Tuning a minibinder against a DNA repair methyltransferase

The target is the methylated-DNA--[protein]-cysteine S-methyltransferase of Candidatus Vondammii sp. HM_W22, from a family of enzymes that remove alkyl damage from guanine. The site is a helix near the end of the target sequence, together with the surface around it. All structures and binding effects described here are computed predictions, and none has been measured in a laboratory.

Target sequence: MSYQAVIHSPIGPLGIITDGDKLYSIDFLPAGTKLQSATDAGTAQVTEELRNYFKHADWHFSLSLRPKGTAFQLSVWQQLRQIPIGEVRSYGQIAKALGTGPRAVGNACRNNPLPIVVPCHRVVAATGPGGYDGQTGGRNMEIKGWLLAHEGVNL

Starting minibinder, 93 residues: SSEEERLERTKERLSEQVALLEWFVQIVERNPELDAEMNKQIFKKQVRFIAELLAKADPDDPEVRRDREKVRRLEERFREYLRRARERARRAQ

The two are predicted to dock like this:
């Protein structure tokens, strides 16, 4: 599958796949990946909104999304979209809203094809400031922490 | 009293912001490929907000003094991070 754009970001290159005017996926790519300009208006809008997000911590995305997932995954991702910039929710809070368990919510968050725009980084464990419950030290957790710092989240 | 409640809430916010700053510094230290100029701007903004909280806090409270010192150490660590980031950028040219 070919990216319609590969853009620079403060957290490394981002690969963008669109389906028509709808955002299909965002991938975190290795440093040094060759950049690639958007070739259509829908992709260009996505790249511009992502750049604006990195410039303005309070940016509100106005994009049409087409993430593929199970009905359950889609319901979780829709709940994530309700979390404003600068705020967080616990896995338990999302689980309660959907009548499910926090582990199922966590699994759906890990499978989010649209990170940043669908803000899975805004869902945290019920731990004290400065840490994540159940995390490794992996790249995804560190991107999450960076995004939260960029947004100015109070824990 | 209302004043005591306000000071306690300020102390709690200070502690949370300092913990977030520490986590951020750890992240950037471990991830040298991240954008150093953006990291600098994030750090400055967080320190400015912490300075505002410190100005409202009780300067004689032991927890406030501990957090003030921790911020000073984090500033030293972040300066070293920026020095290393600039060195890496120079070598990549």
């Amino acid at each position: 599958m070919s990216y319609q754009a590969v853009i620079h970001s403060p957290i490394g290159p981002l690969g963008i796949i669109t389906d028509g005017d709808k955002l299909y996926s965002i991938d975190f790519l290795p440093a040094g990946t060759k950049l690639q300009s958007a070739t259509d208006a829908g992709t260009a809008q996505v790249t511009e909104e992502l750049r604006n997000y990195f410039k303005h911590a309070d940016w509100h995305f106005s994009l049409s999304l087409r993430p593929k997932g199970t009905a359950f995954q889609l319901s979780v991702w829709q709940q994530l979209r309700q979390i404003p910039i600068g705020e967080v929710r616990s896995y338990g809070q999302i689980a309660k809203a959907l009548g499910t368990g926090p582990r199922a919510v966590g699994n759906a968050c890990r499978n989010n094809p649209l990170p940043i725009v669908v803000p899975c980084h805004r869902v945290v464990a019920a731990t004290g400031p400065g840490g994540y419950d159940g995390q490794t030290g992996g790249r995804n957790m560190e991107i999450k922490g960076w995004l939260l710092a960029h947004e100015g989240v109070n824990l | 009293s209302s004043e005591e409640e306000r000071l306690e809430r300020t102390k709690e916010r200070l502690s949370e912001q300092v913990a977030l700053l520490e986590w951020f510094v750890q992240i950037v230290e471990r991830n040298p490929e991240l954008d150093a100029e953006m990291n600098k701007q994030i750090f400055k903004k967080q320190v400015r907000f912490i300075a505002e909280l410190l100005a409202k806090a009780d300067p004689d409270d032991p927890e406030v003094r501990r957090d003030r010192e921790k911020v000073r150490r984090l500033e030293e660590r972040f300066r070293e991070y920026l020095r290393r980031a600039r060195e890496r950028a120079r070598r990549a040219q």

The binder presents two helices joined by a loop. On its first helix, E16 rests on target L155, A19 on target P129, and W23, F24 and I27 along the target helix around G145 and A149. In its loop, N31 hydrogen bonds to target E142, while L34 and D35 meet target I11 and P10. On its second helix, M38, N39 and I42 gather around target W146. Each trial mutates the parent, meaning the best design so far.

Trial 1 makes L34A, shortening the loop leucine that touches target I11. This binder is predicted to underperform the parent and is set aside. No reliable pose emerges, so the reason is a guess: alanine may be too small to cover that hydrophobic spot.

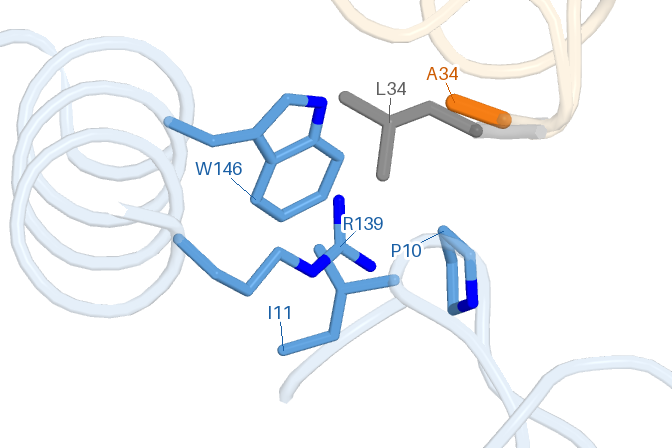
L34A laid onto the parent's pose, with the old side chain gray, the new one orange and target P10, I11, R139 and W146 blue. These views use one predicted model apiece and draw its polar contacts as dashes; the text goes by what most predictions agree on, which may be fewer bonds.

Trial 2 is F24L+D35V, changing residues that lie against target A149 and P10, respectively. Placed in the parent, the pair shifts predicted binding sharply for the worse. The variant cannot be positioned with confidence, and either mutation could be responsible.

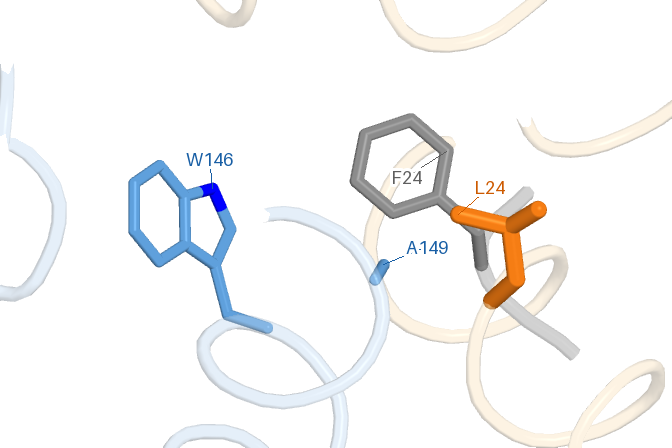
F24L with target W146 and A149.

Trial 3 changes only the phenylalanine over target A149, with F24M. It is strongly unfavorable for predicted binding, again without a trustworthy pose. Methionine is hydrophobic too, so the position may need the shape and rigidity of a ring.

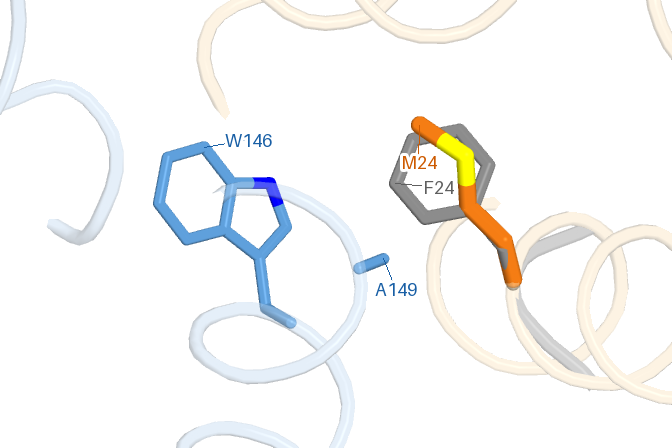
F24M laid onto the parent's pose, with target W146 and A149.

Trial 4 is E33D, at a loop glutamate with no lasting target contact. Predicted affinity increases greatly, and the variant becomes the parent. D33 forms a salt bridge with target R139. The charge is unchanged, so the gain probably comes from geometry, with the shorter side chain holding its carboxylate where the arginine can meet it.

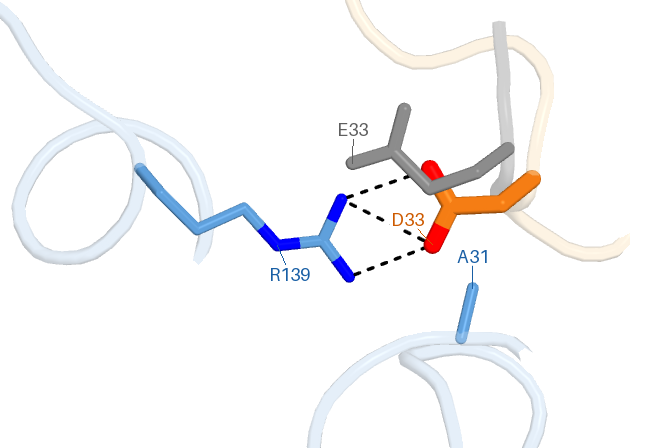
E33D with target A31 and R139.

Trial 5 is R13K+N31V. In the parent, R13 hydrogen bonds to the backbone of target L155, and N31 to target R139 and E142. Set against the parent, the variant has far inferior predicted binding. There is no dependable pose to inspect. A valine side chain cannot make asparagine's hydrogen bonds, but this trial does not separate the mutations.

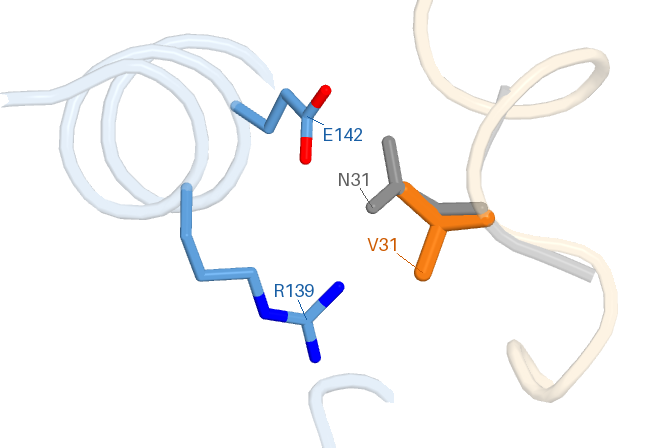
N31V with target R139 and E142.

Trial 6 makes E16F, replacing the glutamate that rests on target L155. This binder is predicted to outperform the parent by a wide margin and takes its place. F16 touches target P129, V153 and L155, and binder Q17 gains a hydrogen bond to the backbone of target V153. A large nonpolar ring likely suits this hydrophobic patch better than a carboxylate, which is costly to remove from water.

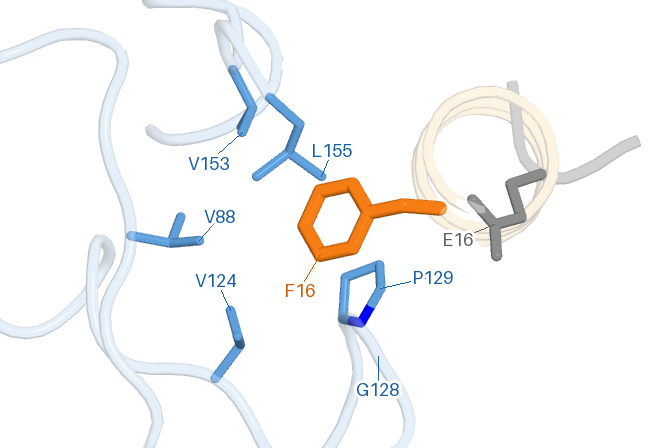
E16F with target V88, V124, G128, P129, V153 and L155.

Trial 7 is Q46Y, at a second-helix glutamine that now only grazes target A149. In the parent, it shifts computed binding very unfavorably. The tyrosine hydrogen bonds to the backbone of target L148 and V153 and touches target A149 and G152, but binder D35 loses its backbone hydrogen bond with target P10. Accommodating the ring may pull the loop out of position, at a cost the new contacts do not repay.

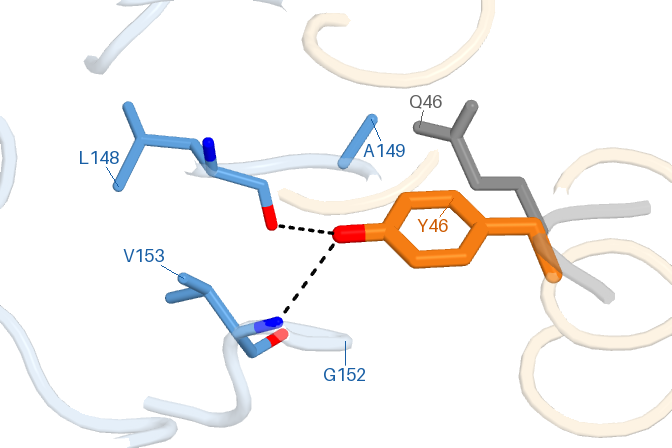
Q46Y with target L148, A149, G152 and V153.

Trial 8 makes R13K alone, at the arginine that leans on target L155 and hydrogen bonds to its backbone. The mutation is about neutral for predicted binding, and the parent keeps R13. Lysine preserves both interactions. This points to N31V as the likely problem in trial 5, although the parent has changed since then.

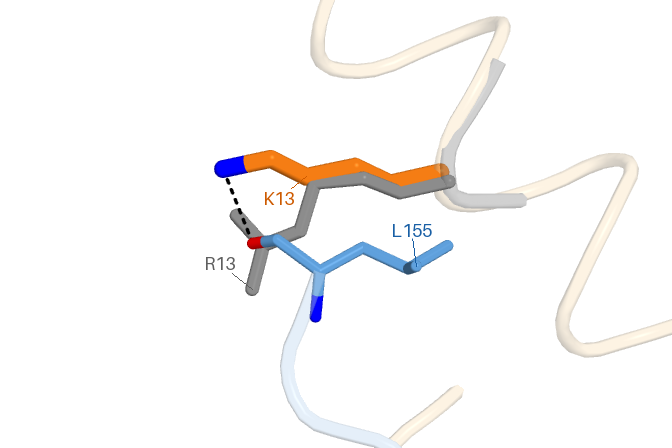
R13K with target L155.

Trial 9 is W23F+M38F. Binder W23 spans target P129, G130, T136, M141 and G145, while M38 sits among target P10, F54, W146 and H150. Predicted affinity falls steeply. F23 no longer reaches target G130, F38 loses target F54, and the binder loop gives up polar bonds to target R139 and P10. A smaller ring at 23, a stiffer side chain at 38, or both may unseat the loop.

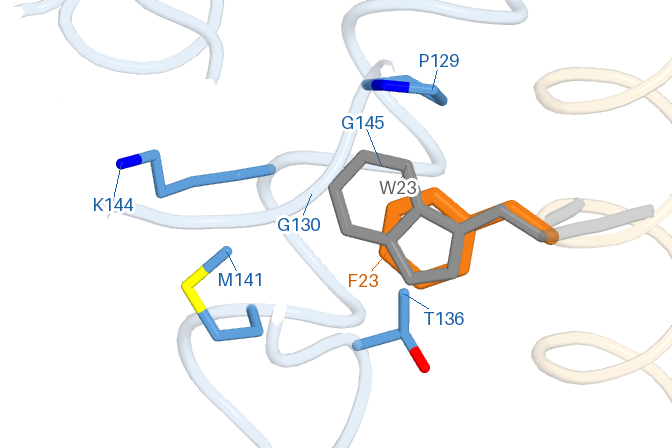
W23F with target P129, G130, T136, M141, K144 and G145.

Trial 10 is Q26R+L34F. Q26, on the first helix, brushes target T136, and L34 touches target I11. Compared with the parent, the variant has superior predicted binding, so both mutations carry forward. R26 only skims target G130 and D133, whereas F34 contacts target I11, R139 and W146. Fuller packing at 34 is the more plausible cause and fits the loss with alanine, though neither mutation is tested alone.

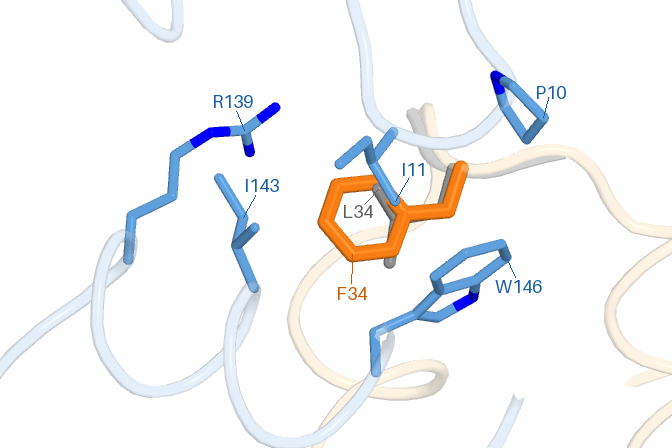
L34F with target P10, I11, R139, I143 and W146.

Trial 11 makes F24R, where the ring now covers target W146 and A149. This binder is predicted to fall far short of the parent. The pose shifts, R24 makes only glancing contact with target A149 and H150, and binder F16 leaves target P129. A flexible, charged chain seems a poor substitute for a flat ring on this nonpolar surface.

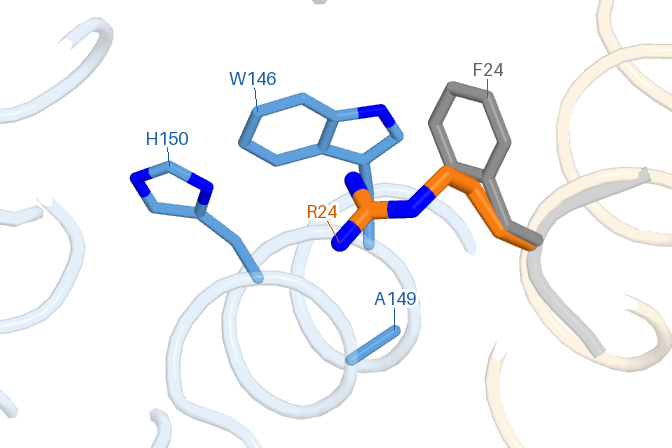
F24R with the parent laid onto the new pose, showing target W146, A149 and H150.

Trial 12 is L20Y, at a first-helix leucine nestled against target P129, L148 and A149. Introduced into the parent, it shifts predicted binding unfavorably. Y20 hydrogen bonds to the backbone of target G145 and A149, but binder F16 and Q17 both lose hold of target V153. The longer side chain probably makes room for itself at its neighbors' expense.

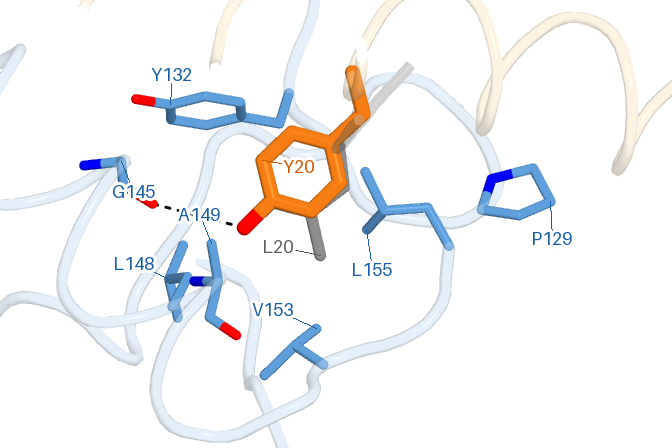
L20Y with nearby target residues, including P129, G145, L148, A149, V153 and L155.

Trial 13 is A19D, at the alanine beside target P129. It is roughly neutral for modelled binding and is not kept. Aspartate touches the same proline, perhaps from the rim of the interface, where its charge can stay in water.

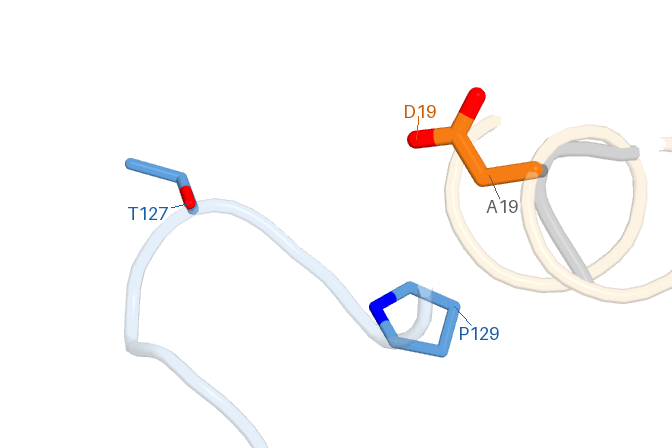
A19D with target T127 and P129.

Trial 14 is W23F+M38E. Here W23 lies on target P129, G130, M141 and G145, and M38 on target P10, F54, W146 and H150. Predicted affinity decreases relative to the parent. The pose moves, F23 loses target G130 and G145, and E38 scarcely reaches target F54 and K55. A charge likely fits poorly among those rings, but W23F appears in both this trial and trial 9, so the blame remains unassigned.

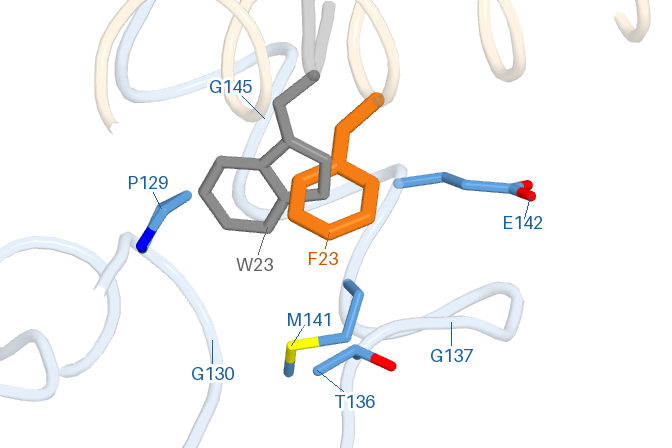
W23F with target P129, G130, T136, G137, M141, E142 and G145.

Trial 15 makes I42L, at the isoleucine seated on target W146, A149 and H150. Next to the parent, its computed binding is inferior. L42 loses target A149, and binder F24 loses target W146. The two side chains are the same size, so moving the branch away from the backbone probably spoils the fit.

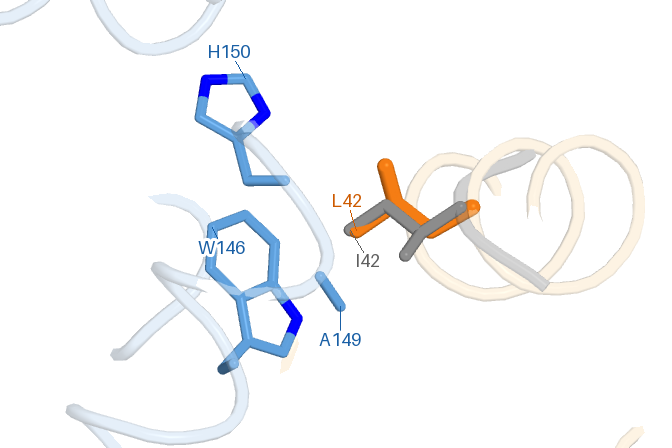
I42L with target W146, A149 and H150.

Trial 16 is Q46L, at the glutamine that grazes target A149. This binder is predicted to roughly match the parent, which stays. Leucine makes the same faint contact, suggesting that the position contributes little, even though something as bulky as tyrosine can do harm.

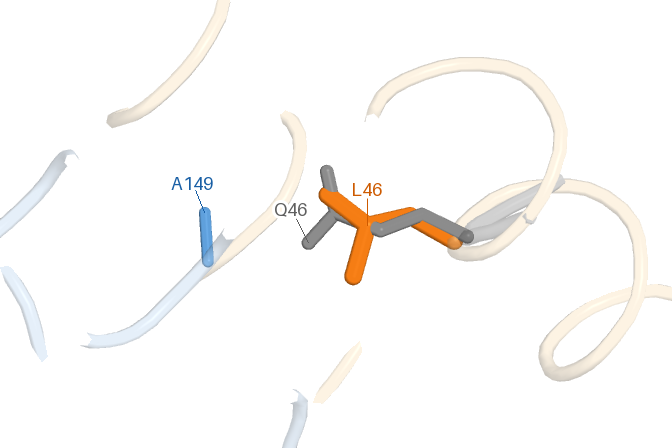
Q46L with target A149.

Trial 17 is I42V, trimming the isoleucine on target W146, A149 and H150. In the parent, it leaves predicted binding about where it was, and I42 is retained. Valine loses target W146 but holds target A149 and H150. Unlike leucine, it shares isoleucine's branch next to the backbone, which may matter more here than size.

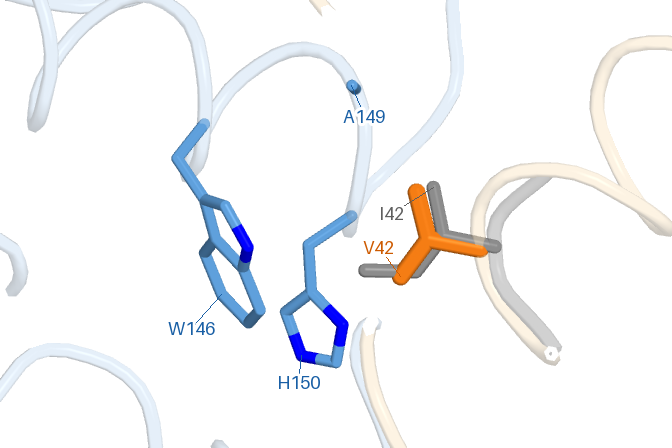
I42V with target W146, A149 and H150.

Trial 18 is F16L+D33H. Binder F16 covers target V88, P129, V153 and L155, while D33 touches target A31 and pairs with target R139. The combination is unfavorable for predicted binding. L16 reaches only target L155, and H33 stays against target A31 but loses the salt bridge. Both losses plausibly contribute, in unknown shares.

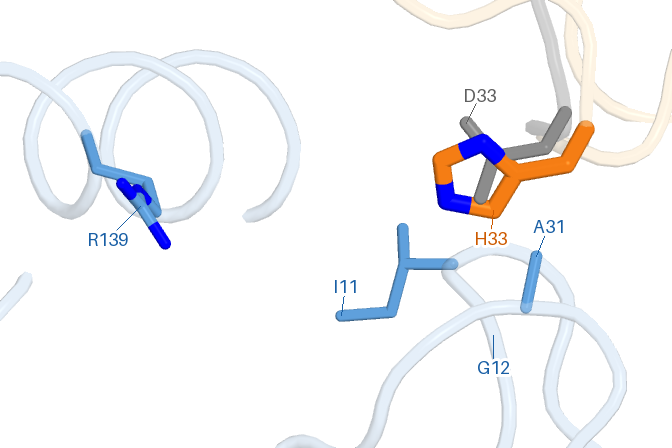
D33H with target I11, G12, A31 and R139.

The best design overall is the one from trial 10, carrying E16F+Q26R+E33D+L34F. It is predicted to bind far better than the start, and its interface is modelled with confidence.

Final sequence: SSEEERLERTKERLSFQVALLEWFVRIVERNPDFDAEMNKQIFKKQVRFIAELLAKADPDDPEVRRDREKVRRLEERFREYLRRARERARRAQ

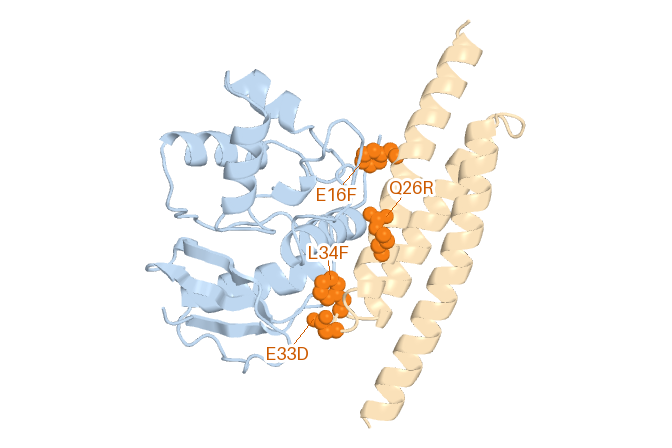
The final complex, with the target pale blue, the binder pale orange and side chains that differ from the start as orange spheres.

For this target, the predictions favor a binder with well-fitted aromatic side chains. They prefer phenylalanine at binder position 16 for the patch of target V88, P129, V153 and L155, and at 24 over target W146 and A149. Position 34 appears to want a large hydrophobic residue against target I11. Alongside these, they favor leucine over tyrosine at 20, and isoleucine or valine at 42. Binder W23 and M38 are best kept, although they are only ever changed together.

The predictions also favor a polar anchor in the binder loop, with aspartate at 33 pairing with target R139 and, probably, asparagine at 31 bonding to target R139 and E142. Binder positions 13, 19 and 46 tolerate lysine, aspartate and leucine, respectively. The changes to avoid are removing the ring at 24, shrinking 34, putting leucine at 42, and placing tyrosine at 20 or 46, where new hydrogen bonds come with lost contacts elsewhere.